The starting design is a 116-residue nanobody (VHH), modelled against Str. FM013 from Penicillium, a target whose sequence here may represent a single domain. The nanobody meets a mostly nonpolar patch of helices and loops, using framework residues as well as its three complementarity-determining regions (CDRs). All structures and effects on binding described here are computed by structure prediction, and none is measured. Residues are numbered sequentially along each chain, without an antibody numbering scheme.

Target sequence: MTRVTRWSDKEVTVAVYFTSRGVRPKSVRCLLKRRGFDRSCDAIESKVALVLKQHAHLRGPKGPKRRWDWRTVDGWIDDLLGSPESVNTLINITFEDAEDVASFAAS

Starting nanobody sequence: QVQLQESGGGLVQPGGSLRLSCAASGDISSILAMGWYRQSPGKQRELVATILDDGIALHVYSVKGRFTISRENAKNAWYLQMNSLKPEDTGVYYCHALLSGRRKSWGQGTQVTVSS

Computed backbone of the complex, before any changes:
Amino acid sequence: MTRVTRWSDKEVTVAVYFTSRGVRPKSVRCLLKRRGFDRSCDAIESKVALVLKQHAHLRGPKGPKRRWDWRTVDGWIDDLLGSPESVNTLINITFEDAEDVASFAAS
Amino acid sequence: QVQLQESGGGLVQPGGSLRLSCAASGDISSILAMGWYRQSPGKQRELVATILDDGIALHVYSVKGRFTISRENAKNAWYLQMNSLKPEDTGVYYCHALLSGRRKSWGQGTQVTVSS
Repeated sequence: MTRVTRWSDKEVTVAVYFTSRGVRPKSVRCLLKRRGFDRSCDAIESKVALVLKQHAHLRGPKGPKRRWDWRTVDGWIDDLLGSPESVNTLINITFEDAEDVASFAAS
Repeated sequence: QVQLQESGGGLVQPGGSLRLSCAASGDISSILAMGWYRQSPGKQRELVATILDDGIALHVYSVKGRFTISRENAKNAWYLQMNSLKPEDTGVYYCHALLSGRRKSWGQGTQVTVSS
């Protein structure tokens, strides 16, 4: 039986953090690539959906425009990686990151 | 062809708040993203927060929960609300526009000093 490529905690951190802030899969893919991770947009969407299924508390109160609970997400990510400094190196946006995200929004 | 003017900097005690403003003029339709950068003494200029044309706001981890970037479309103005300020937030804060065609525009900077 063929095993699906396992996501590292670092890859999950990038995908969940930026998706929770509204970054679209195309842009999340670019952010992952700049950090050395190669995932398709479909893989990103599927992984984030699985995380939310397993950890429903990462979302805020239900309502017409239900949002992610950023405080809970950040705590969850800190626990996942075991240190805030490891998280910082992955989620700090560079100038190049901002250009990539903005370029996809404009196209 | 975009001019940026910052305001709102100053001297504040630790735990205090400031609101920085950035007013844009010129070819506003060319703006793809706006950002706030800061430069601390002896360090390189670093991104603090950016906001995309569609309203998505992103903040660096060190300021999350304390700083909020926002946009007021009717005034072509962008803001950085800075709460719970710490001495390490001291520096010159720059407004930055990423423009179509990979062009860039910088403001002149506004000093923020967090000290007792």

In CDR2, the binder's I56 and L58 lie against a target loop at G22 and V23, with L58 also reaching I93, while the binder's L52 rests on the helical target residues V101 and A102. In CDR1, L32 touches the target's A106. CDR3 faces the target's F95 and E99: H96 and K104 contact the aromatic ring, L98 lies beside the glutamate, and R102 and K104 form salt bridges with it. From the framework, Y37 meets the target's F95, L47 meets I93, and K64 pairs with D74. The framework's Y61 covers the target's V87, N88 and I91 and makes a backbone hydrogen bond to N92. Each trial alters the binder in the current lead, initially this design, and is compared with that lead.

The first trial, I56E/L58I, decreases predicted affinity. The contacts of I56 with the target's G22 and of L58 with V23 and I93 give way to a complex that cannot be placed reliably. Glutamate brings a charge to a nonpolar contact, and isoleucine branches closer to the backbone than leucine, so either could disturb the fit. The starting design is retained.

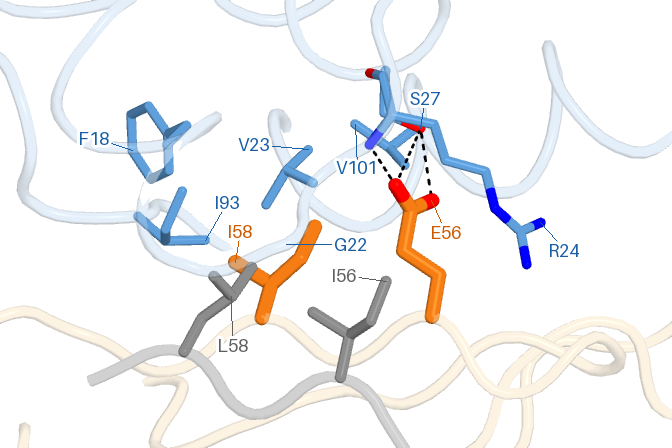
I56E/L58I is shown near the target's G22, V23 and I93, with old side chains in gray, new ones in orange and target residues in blue. In every panel, a dashed line is a polar contact in that particular model; the discussion ignores those that don't recur across predictions.

With L32Y/K104R, the modelled interaction is essentially unchanged. Tyrosine at binder position 32 keeps the contact with the target's A106 and extends to A102. Arginine at 104 does what lysine did, lying against the target's F95 and pairing with E99, as suits another long, positive side chain. The added contact brings no evident net benefit, and neither substitution is kept.

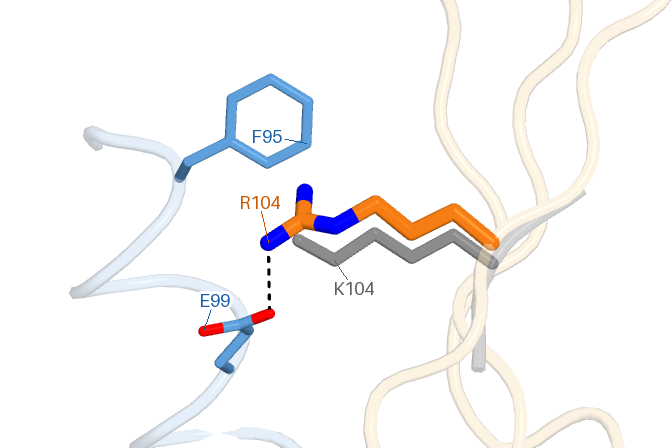
K104R is shown with the target's F95 and E99.

L52N/L58V gives a poorer predicted binder. The original leucines cover the target's V101 and A102 from position 52, and V23 and I93 from position 58, whereas the variant has no dependable binding orientation. Asparagine is more polar than leucine and valine is shorter, so a loss of nonpolar coverage is plausible, although the pair cannot be separated. The lead stays the same.

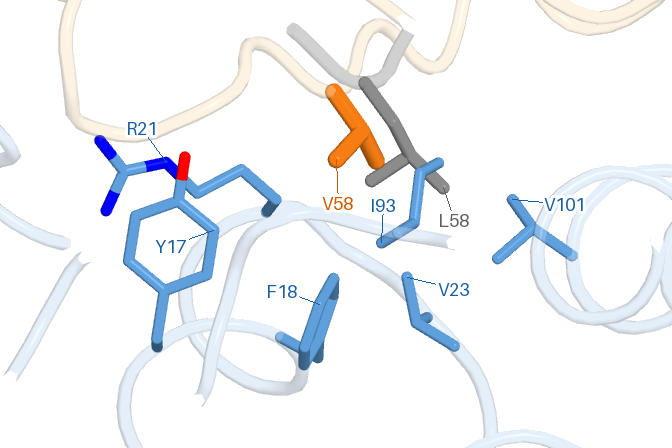
L58V is shown among target residues including F18, V23 and I93.

The predicted effect of L32M/L58G is negative, and the pair is discarded. Its placement is too uncertain to say whether methionine preserves the contact of L32 with the target's A106. Glycine removes the side chain that spanned the target's V23 and I93 and makes the backbone more flexible. Isoleucine, valine and glycine at 58 have now each accompanied a decline, suggesting that leucine's reach and shape matter, though each came with another substitution.

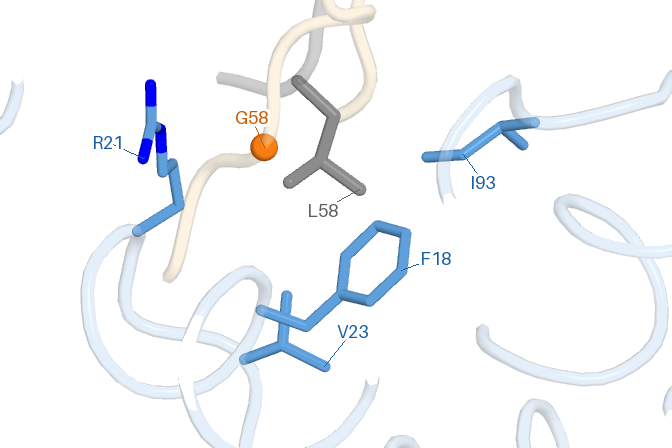
L58G is shown beside the target's F18, R21, V23 and I93.

For I56F/K104V, the modelled interaction gets weaker. Again no reliable arrangement emerges, and the starting design remains the lead. Phenylalanine may be too bulky for the place I56 occupies against the target's G22, where the absence of a side chain allows a close approach to the backbone. Valine, meanwhile, cannot reproduce the salt bridge from K104 to the target's E99 and has less reach toward F95.

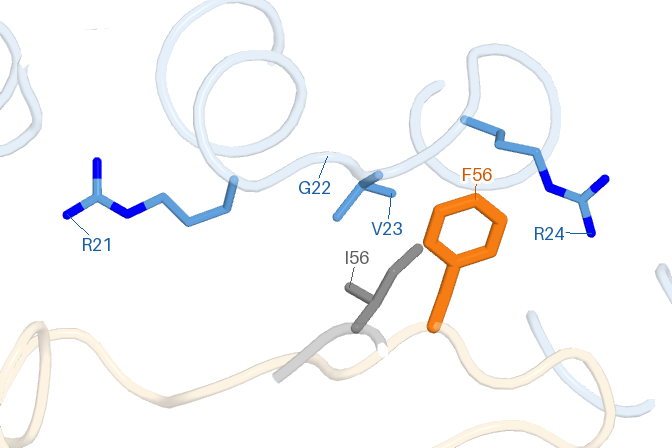
I56F is shown against the target loop from R21 to R24.

L98F/K104R increases predicted affinity. Where the binder's L98 touched only E99, phenylalanine spreads across the target's F95, A98, E99 and A102. R104 preserves the contacts of the lysine it replaces. Elsewhere, the binder's L47, L58 and K64 gain contacts with the target's T94, F18 and Y17, respectively, while L58 leaves I93 and R102 loses its salt bridge. Since K104R was part of a neutral pair earlier, the ring's broader coverage of the helix is the likelier explanation, though it is not tested alone. Both substitutions enter the current lead.

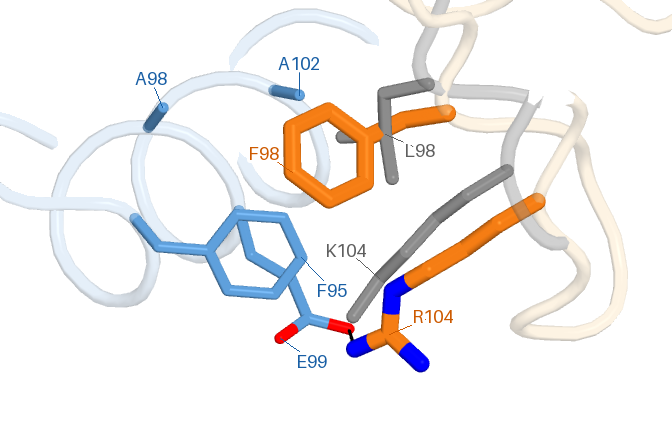
L98F/K104R is shown with the target's F95, A98, E99 and A102.

The next trial, D53R/F98R, yields a better predicted binder. Arginine at 98 gives up the ring's contacts with the target's F95 and A98 but stays against E99 and A102, adding a salt bridge to E99 and hydrogen bonds to its backbone and to S103. Neither aspartate nor arginine at binder position 53 has a stable partner. Some nonpolar contacts disappear, including that of the binder's L52 with the target's A102. The new polar interactions may compensate, or the charge reversal at 53 may contribute from a distance. Both arginines are carried forward.

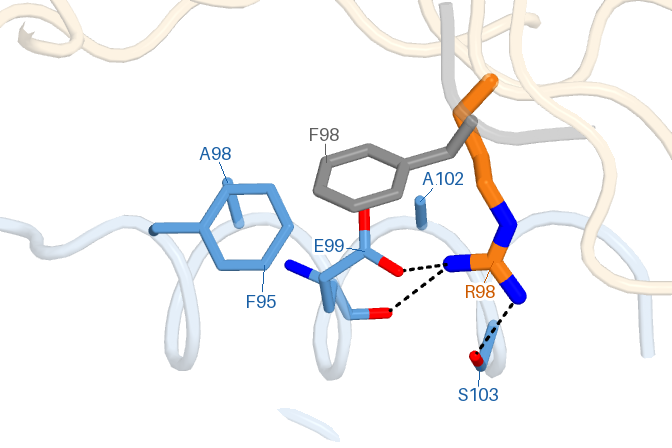
F98R is shown with target residues including E99, A102 and S103.

With L32I/S100K, the modelled interaction gets stronger, and this variant becomes the current lead. Isoleucine at 32 touches the target's A102 as well as A106, while binder position 100 makes no persistent contact as either serine or lysine. The binder's L52 regains A102, and R98 loses its hydrogen bond to the E99 backbone. A compact hydrophobic group suits the small alanines, but tyrosine reached the same two in a trial with no net gain, so the contacts alone do not explain the result.

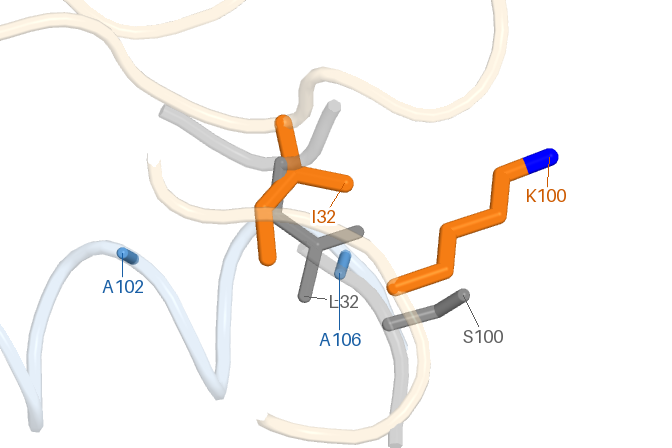
L32I/S100K is shown with the target's A102 and A106.

I56Y/A57Y sharply decreases predicted affinity and is not kept. In the lead, I56 sits against the target's G22 and A57 only grazes R21; with the tyrosines, the binder has no well-defined position. Two large rings may crowd this loop. Glutamate, phenylalanine and tyrosine at 56 have all appeared in poorer variants, consistent with a preference for a moderately sized aliphatic residue.

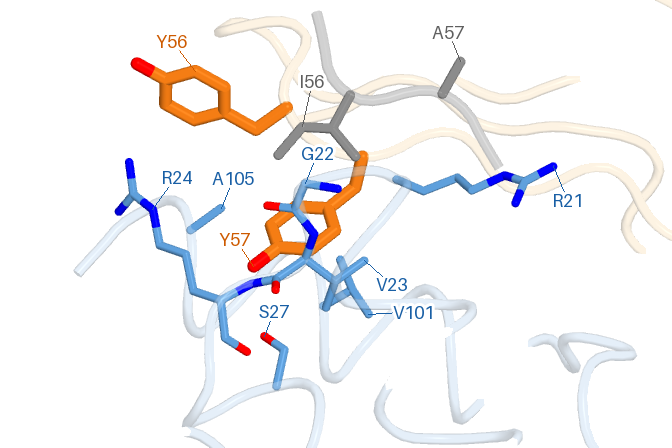
I56Y/A57Y is shown near the target's R21, G22 and V23, with the variant superimposed on the earlier design's pose.

The predicted effect of A33M/L52D/R98L is positive. The binder's A33 scarcely reached A102, whereas methionine extends across the target's F95, A98 and A102. Aspartate at 52 keeps A102 but releases V101 and A105. Restoring leucine at 98 trades arginine's interactions with the target's E99 and S103 for contact with F95. The binder's T50 now meets the target's A98, and R53 lies against S107 and hydrogen-bonds to its backbone, while Y37 leaves F95 and L58 leaves R21 and V23. Methionine's flexible, nonpolar chain plausibly fills space that alanine left open, and the changes around it may help CDR2 settle against the end of the target chain. All three substitutions pass into the current lead.

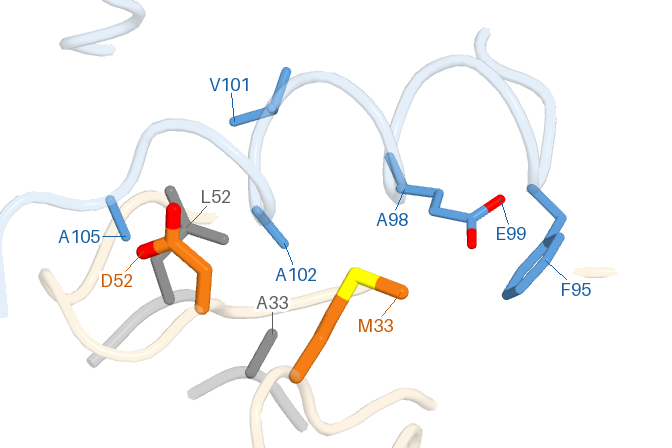
A33M and L52D are shown with target residues including F95, A98, V101 and A102.

D52E/L98G makes a poorer predicted binder and is set aside. Glutamate still touches the target's A102, but glycine loses the contact that the binder's L98 made with F95. The binder's D54 also loses its hydrogen bonds to the target's S107. The decline could reflect exposure of the aromatic ring, displacement of CDR2 by the longer acid at 52, or both.

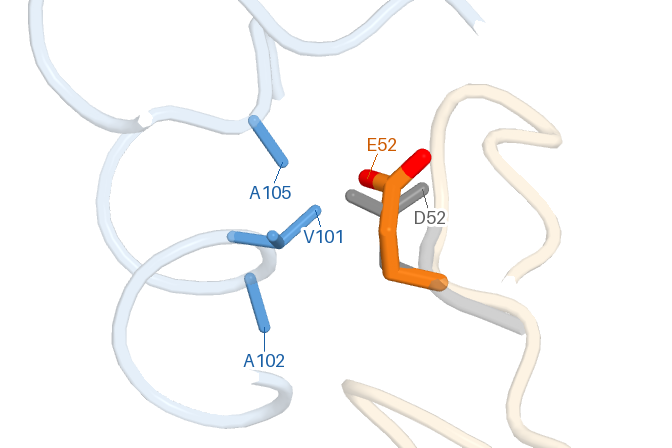
D52E is shown beside the target's V101, A102 and A105.

For D54W/A57I/L98Y, the modelled interaction gets much weaker, leaving the lead unchanged. In that lead, D54 forms a salt bridge with the target's R24, lies against A105 and A106, and hydrogen-bonds to the A106 backbone and to both S107 and its backbone. Tryptophan is bulky and uncharged, an unlikely replacement for a carboxylate in this network. Position 57, near the target's R21, and position 98, against F95, also grow larger. No trustworthy pose remains to distinguish their effects.

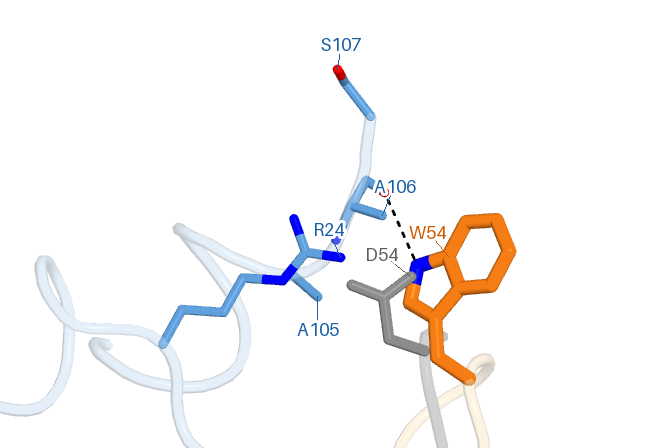
D54W is shown with the target's R24, A105, A106 and S107.

Predicted affinity decreases greatly with M33P/R53H/H96Y, which is also discarded. Proline retains only A102 of methionine's target contacts, and histidine loses the hold that R53 had on S107. The binder's D54 loses its contact with A106 and its hydrogen bonds to the A106 and S107 backbone. Tyrosine at 96 engages the target's F95 more fully than histidine did, and R104 regains a salt bridge to E99, but these gains appear insufficient. The binder's K64 also approaches the like-charged target residue R21.

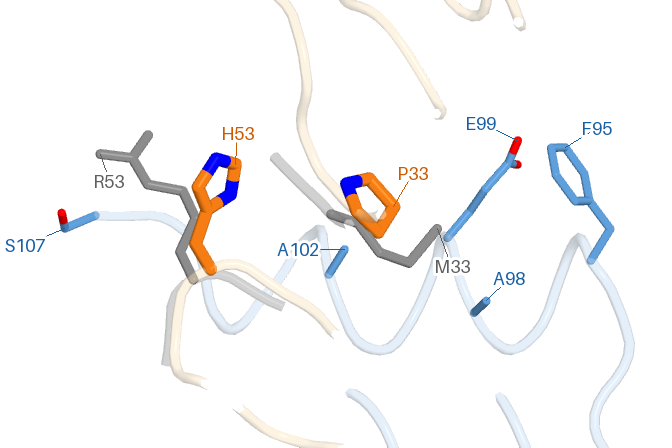
M33P and R53H are shown with target residues including F95, A98, A102 and S107.

D54S/A57L/L98R has a strongly negative predicted effect. Serine only brushes the target's A105 and A106, without aspartate's salt bridge or hydrogen bonds. Leucine at 57 remains as marginal to the target's R21 as alanine was. Arginine at 98 exchanges F95 for a salt bridge with E99, and the binder's M33 also loses F95. Because R98 belonged to earlier leads, loss of the D54 network is the more persuasive explanation, although arginine may fit less well alongside M33. The lead is retained.

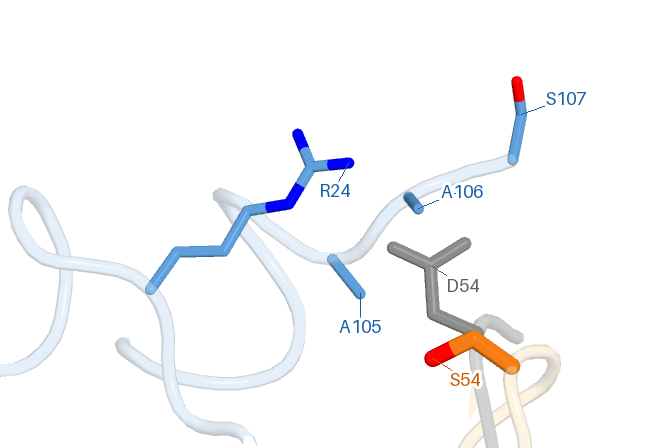
D54S is shown beside the target's R24, A105, A106 and S107.

M33A/D52L/R104K, which restores three starting residues, gives a far poorer predicted binder and is not adopted. Alanine gives up the target's F95 and A98 and is left grazing A102. Leucine at 52 recovers V101, and lysine at 104 exchanges contact with F95 for a salt bridge to E99. The binder's R53 loses S107 and D54 loses A105, suggesting that the residues at 33 and 52 help position neighbouring parts of CDR2.

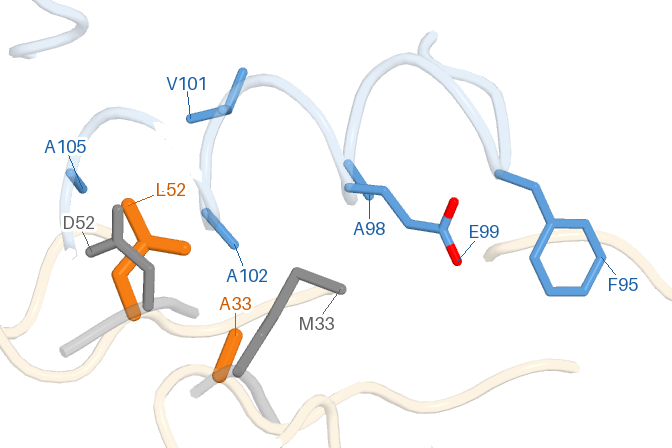
M33A and D52L are shown with target residues including F95, A98, V101 and A102.

With M33S/R104K, the modelled interaction again gets much weaker, and the lead stands. Serine loses the target's F95 and A98 and makes only slight contact with A102, while lysine keeps F95 and adds a salt bridge to E99. The binder's R53 shifts from the target's S107 to A106, and D54 loses its hydrogen bond to the A106 backbone. D52 is preserved here and the exchange at 104 is conservative, so the loss of methionine is the likeliest cause. Proline, alanine and serine at 33 all cover less of the helix, and all accompany large declines.

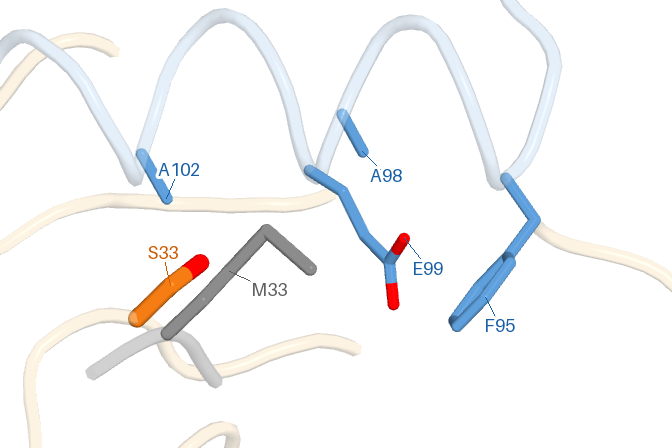
M33S is shown with the target's F95, A98, E99 and A102.

The best design overall is the lead produced by A33M/L52D/R98L. It is a far better predicted binder than the starting nanobody, and its interface is modelled with confidence. Its net substitutions are L32I/A33M/L52D/D53R/S100K/K104R, with position 98 back at leucine.

Final nanobody sequence: QVQLQESGGGLVQPGGSLRLSCAASGDISSIIMMGWYRQSPGKQRELVATIDRDGIALHVYSVKGRFTISRENAKNAWYLQMNSLKPEDTGVYYCHALLKGRRRSWGQGTQVTVSS

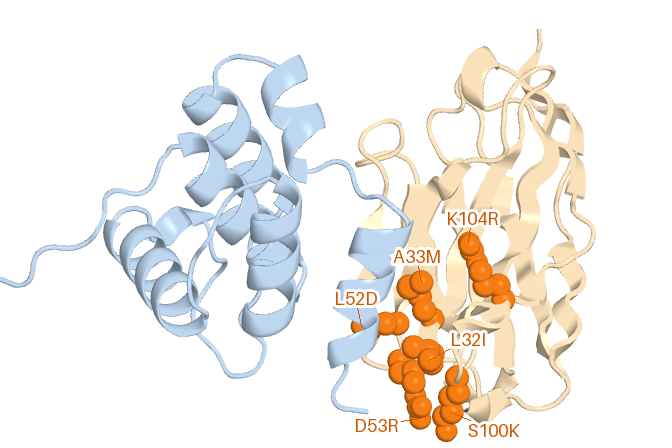
The whole final complex is shown with the target in pale blue, the binder in pale orange and side chains that differ from the start as orange spheres.

For this target, the predictions favor a binder that combines nonpolar coverage of the helix with a polar grip on the end of the chain, although no substitution was tested singly. A long hydrophobic side chain at binder position 33, here methionine, covers the target's F95, A98 and A102, with L98 and R104 also meeting F95. Position 98 accommodates leucine, phenylalanine or arginine depending on its neighbours, and salt bridges to the target's E99 are absent from the best design. In CDR2, the favored arrangement has a short acid at 52 beside the target's A102, arginine at 53 against S107, and aspartate at 54 linking R24 to A106 and S107. That grip involves the last residues of the modelled target and could differ if the chain continues.

The predictions also favor keeping the binder's aliphatic I56 against the target's G22 and V101, and L58 against F18, I93 and V101. The framework contacts, never varied, complete the interface: L47 and V60 at the target's I93, Y61 at V87, N88, I91 and N92, and K64 paired with D74. The changes to avoid, on this computed evidence, are short side chains at 33, loss of the carboxylate at 54, acidic or aromatic residues at 56, added bulk at 57, shorter or differently branched residues at 58, and glycine at 98.